User: The target is a SWIM-type domain-containing protein from Euryarchaeota: MKELFDRIRSEDLTAALREEVVRTYRDRGRKALAAVDAGAVRRYLDFFVVSGRTAEYVVEDDFCTCKDFTYRGGCCWHILAVRIALASDCFERREEWYIDHLQGDGITTNNIMNNSE

The starting minibinder is: GPPSLLSYELVELKDGTKIHILIFKDKNGNIVTILKIFPAYPDYPGDPDDADRNPDVKTIIIR

This is the structural model for those sequences.
């Protein structure tokens, strides 16, 4: 595991290393590579954020706010995308705080119907 | 100081509901808590395509 990302870090994301990612992670690897290639991995001042089809997901370390991490507890493709992006330096940097995009006018509530996503 | 993630935790209730608890310190130093509430899903298939579909997740921001 460490060896794969160390190789990406030193050699760039070559075709051979892309194949290794897919062989190791299967569909999650394919999605992570597609996300990196599409520019979906961004580093804000506070977080990594990965754009999915219907939402954006906060990623830090081994944590993600997506369904896969939430219910399965393992490495989701969003976390994998951040790891690939970090190793290959293939992510956009934003000089702004992502938390300011989370509807900074917080809603203090005991009713989930007041939420936004 | 600048916003920062102070801690994150995933808890499971007895009925299977899962809650992300994300605790931040905002730019003014105030504590902000974000809850993301996921209904119970005992037979979650682990399908990577489903990972992008969060239409039923509720987000609560507490200031």
């Amino acid at each position: 595991m460490k060896e794969l990302f160390d190789r990406i870090r030193s050699e760039d994301l070559t075709a051979a290393l892309r194949e290794e990612v897919v062989r190791t992670y299967r569909d999650r690897g394919r999605k992570a590579l597609a996300a990196v290639d599409a520019g979906a991995v961004r580093r804000y001042l506070d977080f990594f954020v990965v754009s999915g089809r219907t939402a954006e997901y906060v990623v830090e370390d081994d944590f993600c706010t997506c369904k896969d991490f939430t219910y399965r507890g393992g490495c989701c493709w969003h976390i994998l995308a951040v790891r690939i992006a970090l190793a290959s330096d293939c992510f956009e940097r934003r000089e702004e705080w992502y938390i300011d995009h989370l509807q900074g006018d917080g809603i203090t509530t005991n009713n989930i119907m007041n939420n936004s996503e | 100081g600048p916003p920062s993630l102070l801690s994150y935790e995933l808890v499971e209730l007895k009925d299977g509901t899962k809650i992300h608890i994300l605790i931040f310190k905002d730019k003014n130093g105030n504590i902000v808590t974000i809850l993301k509430i996921f209904p119970a899903y005992p037979d979650y298939p682990g399908d990577p395509d489903d990972a992008d579909r969060n239409p039923d997740v509720k987000t609560i921001i507490i200031r």

Where do they meet?

Model: The binder's strands cover target Phe47, Phe63, Thr70, Tyr71 and Ile99, while a long binder loop runs past target Lys31 and Lys67. All structures and outcomes here are computed predictions, not measurements.

User: What does the first round, H20N/N54D, do?

Model: Binder His20 touches target Phe63 and Phe69 and hydrogen-bonds to Thr70; binder Asn54 rests on target Tyr57. The variant is expected to be a much stronger binder and becomes the baseline for further replacements. The pose shifts: Asn20 hydrogen-bonds to target Thr70 and the Cys64 backbone, and Asp54 forms a salt bridge with target Lys67. Either polar pairing could contribute.

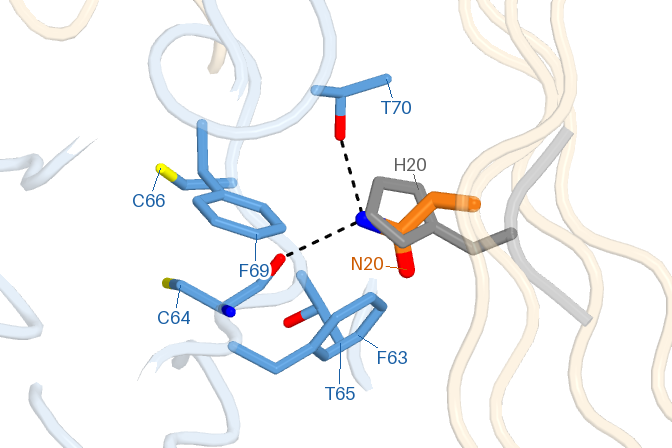
H20N is shown near target Phe63, Cys64 and Thr70, with the old side chain gray, the new orange and target residues blue. Only one of the repeated predictions is pictured each time, with dashes for its possible hydrogen bonds; the text follows the consensus of the predictions, so the two can differ.

User: And F38R?

Model: Binder Phe38 nestles against target Cys66, Lys67, Thr70 and Tyr71. Arginine is predicted to be very damaging, so the baseline stands. No reliable pose emerges; lost ring packing and a positive charge beside Lys67 are plausible causes.

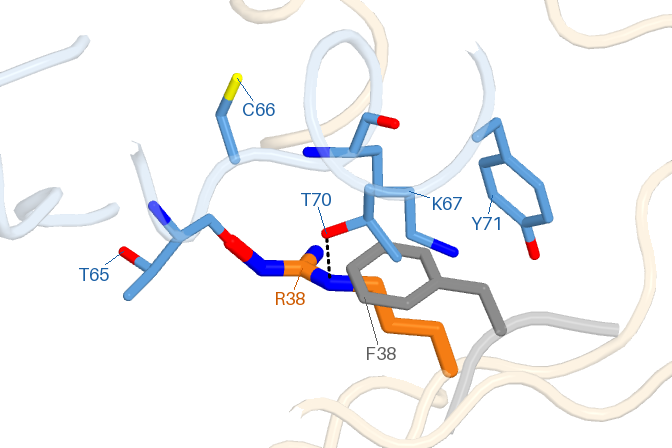
F38R is shown with target Lys67, Thr70 and Tyr71.

User: What about L10I/Y41R/K58T?

Model: Binder Leu10 meets target Phe63, Phe69 and Thr70, Tyr41 meets target Tyr71, and Lys58 grazes target Met113. The set is predicted to be tolerated, but is not kept. Ile10 and Arg41 retain those partners, which may explain this, although Arg41 nears the positive target Lys67.

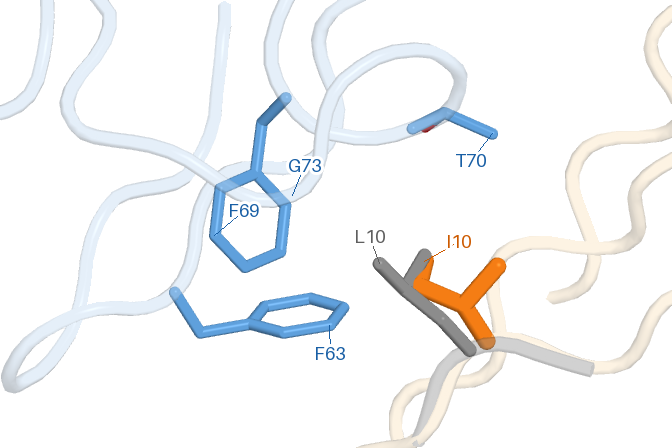
L10I is shown with target Phe63, Phe69 and Thr70.

User: How does P3R fare?

Model: Binder Pro3, in a loop, only brushes target Asp46 and Trp97. The replacement is predicted to be advantageous and joins the baseline. Arg3 is equally peripheral, though binder Pro2 gains contact with target Leu45. Attraction to Asp46 is possible, but the contacts give no clear explanation.

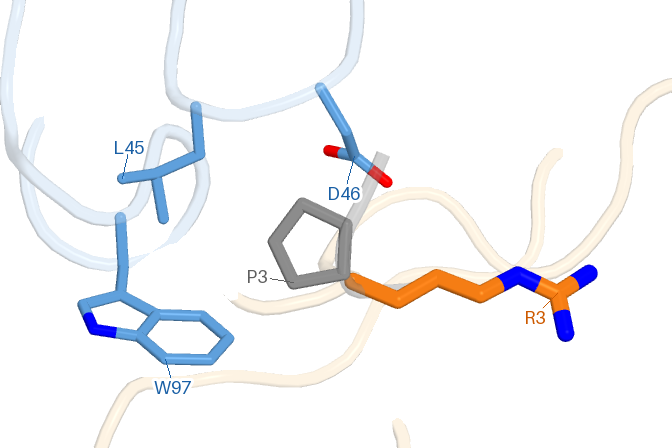
P3R is shown with target Leu45, Asp46 and Trp97.

User: And Y8I/F24I/D49Y?

Model: Binder Tyr8 touches target Glu60 and Phe63 and hydrogen-bonds to Asp61. Binder Phe24 sits against target Phe47, Tyr98 and Ile99, and binder Asp49 against target Lys31. This is expected to be a far weaker binder and is dropped. It cannot be placed reliably; removing two aromatic rings may loosen the strand packing, but no replacement can be singled out.

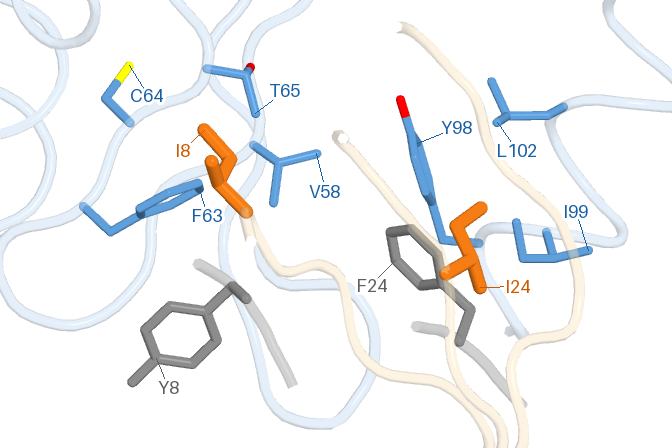
F24I and Y8I are overlaid on the earlier pose, near target Phe63, Tyr98 and Ile99.

User: What happens with P2Y/K18Y/P55H?

Model: Binder Pro2 touches target Leu45 and Trp97, Lys18 lies along target Thr70 and Tyr71, and Pro55 has no lasting partner. The combination is predicted to be severely damaging and is discarded. Tyr18 adds hydrogen bonds to target Thr65, Cys66 and Thr70, but binder Asp54 loses its salt bridge with target Lys67. The bulky ring may disturb that neighborhood.

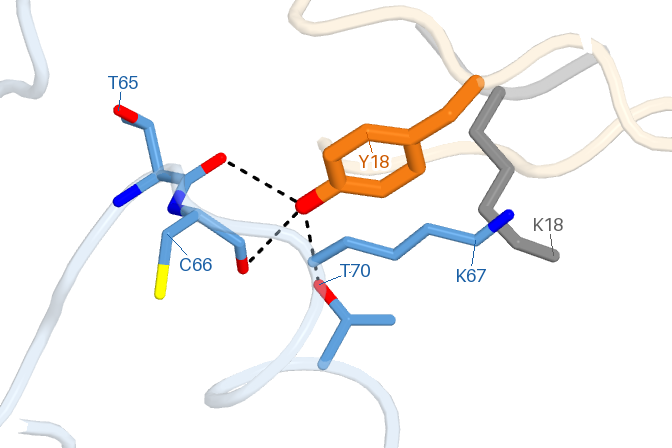
K18Y is shown near target Thr65, Lys67 and Thr70, with the old binder overlaid on the new pose.

User: And F38I?

Model: Binder Phe38, on the third strand, spans target Cys66, Lys67, Thr70 and Tyr71. With isoleucine, the design is expected to be a weaker binder, so phenylalanine stays. Ile38 reaches only Thr70, suggesting that hydrophobicity cannot substitute for the ring's breadth.

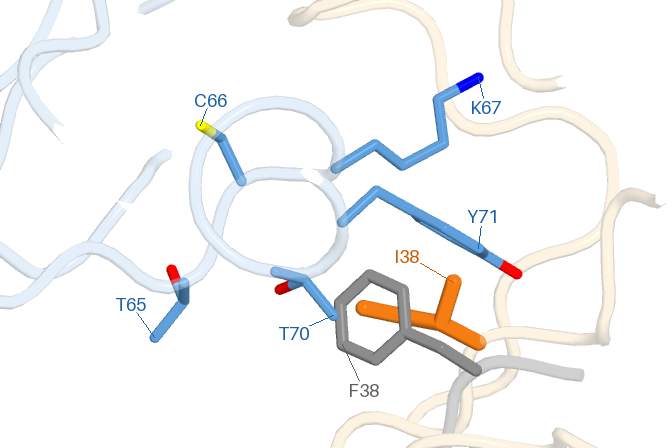
F38I is shown with target Cys66, Lys67, Thr70 and Tyr71.

User: What about Y41D/P55D/T59I?

Model: Binder Tyr41 touches target Tyr71, Pro55 has no regular partner, and Thr59 hydrogen-bonds to the backbone of target Asn110. This round is predicted to be advantageous and gives the new baseline. Asp41 still touches Tyr71, Asp55 stays free, and Ile59 meets target Met113. That hydrophobic contact or a more acidic loop near target lysines might help; their effects are not separated.

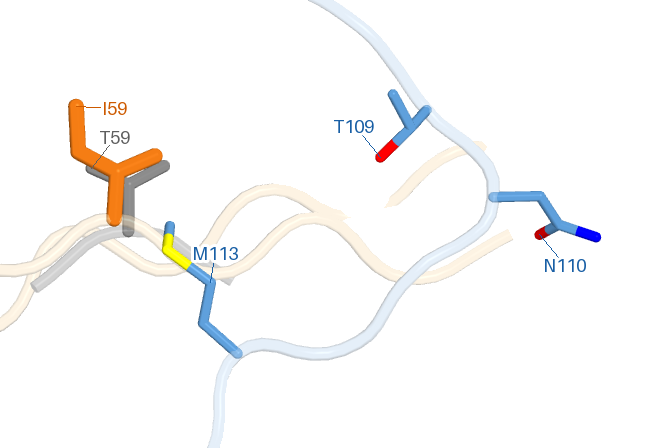
T59I is shown with target Asn110 and Met113.

User: And S4G?

Model: Binder Ser4 touches target Trp97 and hydrogen-bonds to Asp46 through both side chain and backbone. Glycine is predicted to be tolerated, leaving the baseline unchanged. The backbone bond survives, so the side chain probably adds little.

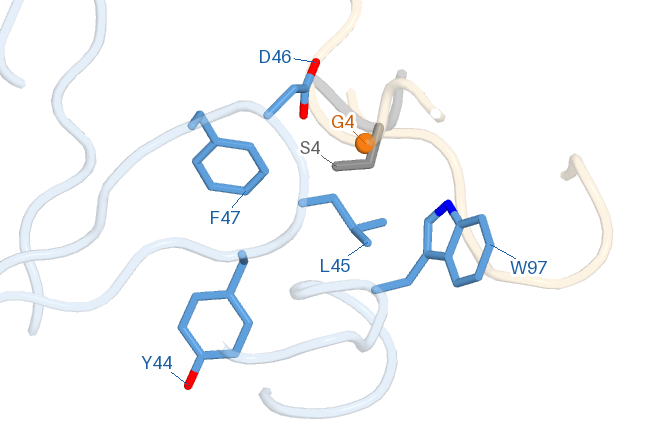
S4G is shown with target Asp46 and Trp97.

User: What does D41N do?

Model: Binder Asp41 leans on target Tyr71. The replacement is predicted to be neutral and is not adopted. Asn41 keeps that contact, suggesting that negative charge is unnecessary here.

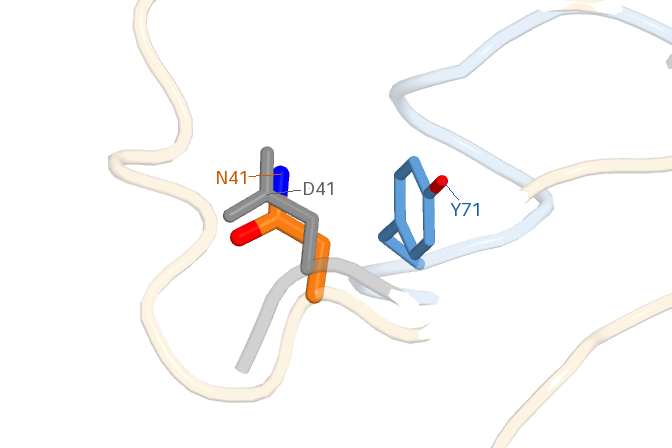
D41N is shown with target Tyr71.

User: And F24W/D26N/I61E?

Model: Binder Phe24 contacts target Phe47, Tyr98 and Ile99; Asp26 touches target Ile99 near Asp100; Ile61 grazes target Thr109. The result is expected to be a much weaker binder and is set aside. Trp24 loses Tyr98, Asn26 disengages, and binder Pro2 and Ser4 lose contacts. Tryptophan may be too large, though the other replacements could share responsibility.

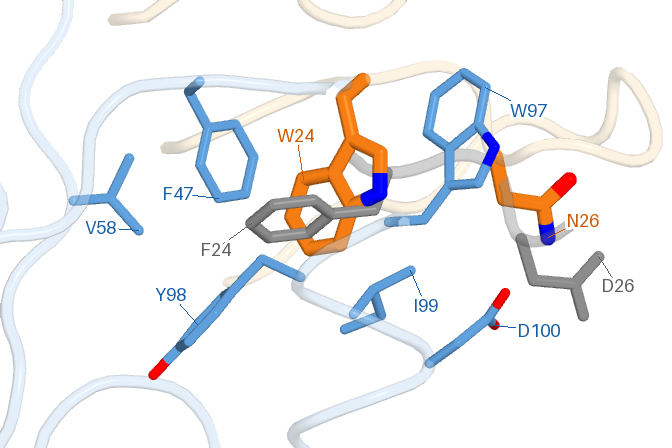
F24W and D26N are shown with target Phe47, Tyr98, Ile99 and Asp100.

User: What about K58T alone?

Model: Binder Lys58, on the fourth strand, has no persistent target contact in this baseline. Threonine is predicted to be tolerated, probably because it has none either. Lysine stays.

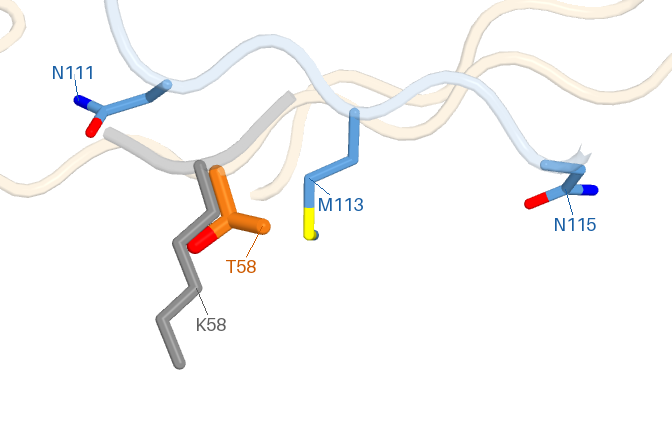
K58T is shown with target Asn111, Met113 and Asn115.

User: And F24L?

Model: Binder Phe24 occupies the patch of target Phe47, Tyr98 and Ile99. The variant is expected to be a comparable binder and is not carried forward. Leu24 loses Tyr98 but holds the other two, so a smaller hydrophobic side chain seems sufficient.

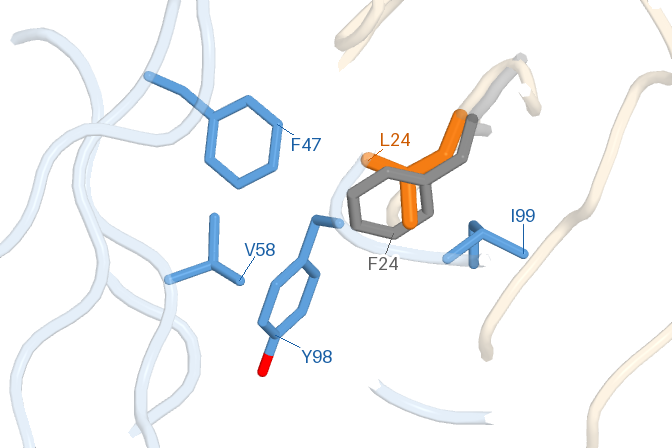
F24L is shown with target Phe47, Tyr98 and Ile99.

User: How does I62L fare?

Model: Binder Ile62 makes no consistent contact with the target. The swap is predicted to be neutral, and the baseline holds. Leu62 is likewise unengaged, and a new salt bridge from binder Lys27 to target Asp100 brings no evident benefit.

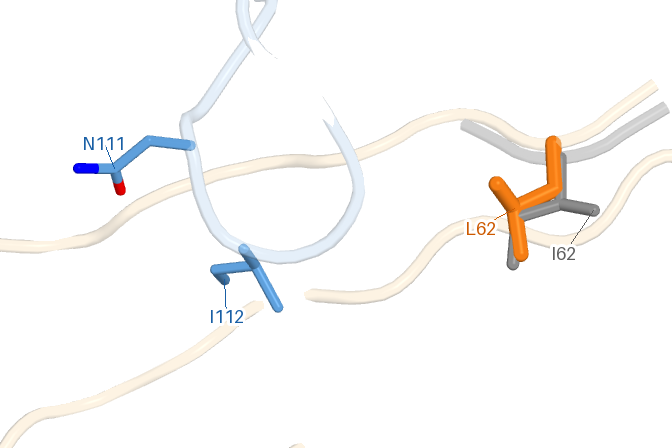
I62L is shown with target Asn111 and Ile112.

User: And R3E/A51M/D52L?

Model: Binder Arg3 brushes target Asp46 and Trp97, while the backbones of binder Ala51 and Asp52 hydrogen-bond to target Lys67 and Tyr57, respectively. These replacements are predicted to be highly damaging and are dropped. The binder shifts: Met51 meets target Asp68 and Arg72, Leu52 meets target Lys31 and Trp77, and Glu3 loses touch. The hydrophobic side chains may displace the loop, or Glu3 may repel Asp46.

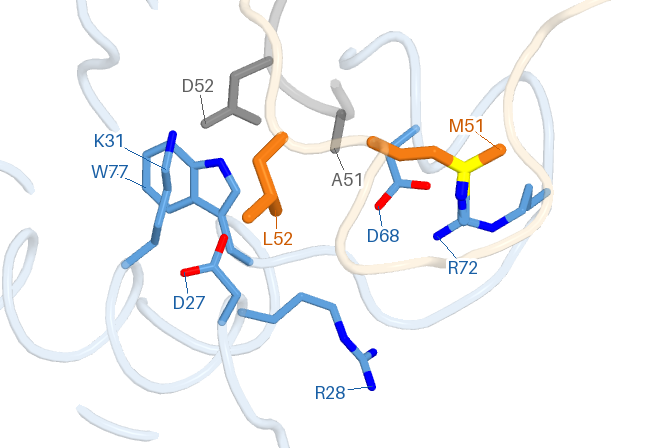
D52L and A51M are shown near target Lys31, Asp68, Arg72 and Trp77, with the old binder overlaid on the new pose.

User: What about R53H/R63Q?

Model: Binder Arg53 hydrogen-bonds through its backbone to target Lys67, and Arg63 skims target Ile99 and Gln103. The pair is predicted to be tolerated, without replacing the baseline. His53 keeps the backbone bond and Gln63 remains marginal, which likely explains why.

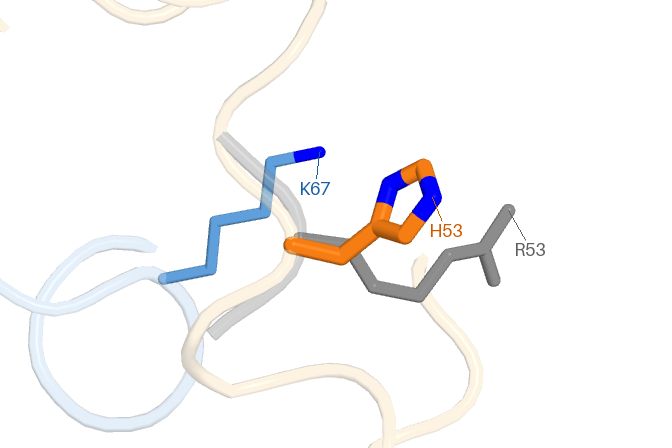
R53H is shown with target Lys67.

User: Which design is best overall?

Model: The one carrying P3R/H20N/Y41D/N54D/P55D/T59I, expected to be a much stronger binder than the start: GPRSLLSYELVELKDGTKINILIFKDKNGNIVTILKIFPADPDYPGDPDDADRDDDVKIIIIR

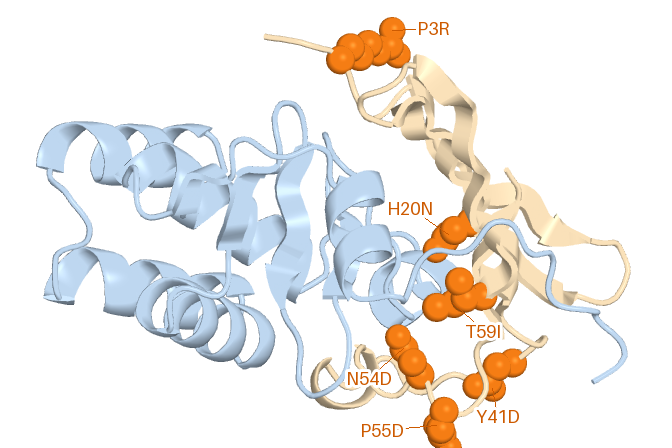
The final complex has the target in pale blue, the binder in pale orange and side chains differing from the start as orange spheres.

User: What does this target want from a binder?

Model: The predictions favor phenylalanine at binder position 38, against target Cys66, Lys67, Thr70 and Tyr71, and phenylalanine or leucine at 24, against target Phe47 and Ile99. Binder Tyr8 and Leu22 cover target Phe63, though neither is tested alone.

They also favor binder Asn20 and Asp54 as a pair, with a small polar side chain beside target Thr65 and an acidic loop around target Lys67. In the final model, binder Asp56 supplies that salt bridge and Asp54 hydrogen-bonds to target Tyr57. Binder Arg3 is favored individually, and Asp41, Asp55 and Ile59 as a group. Binder positions 4, 10, 41, 53, 58, 62 and 63 accept some variation.

The predictions argue against arginine or isoleucine at 38. Less certainly, since these changes come in combinations, they disfavor isoleucine at 8, tyrosine at 18, tryptophan at 24, glutamate at 3 and bulky hydrophobic residues at loop positions 49, 51 and 52.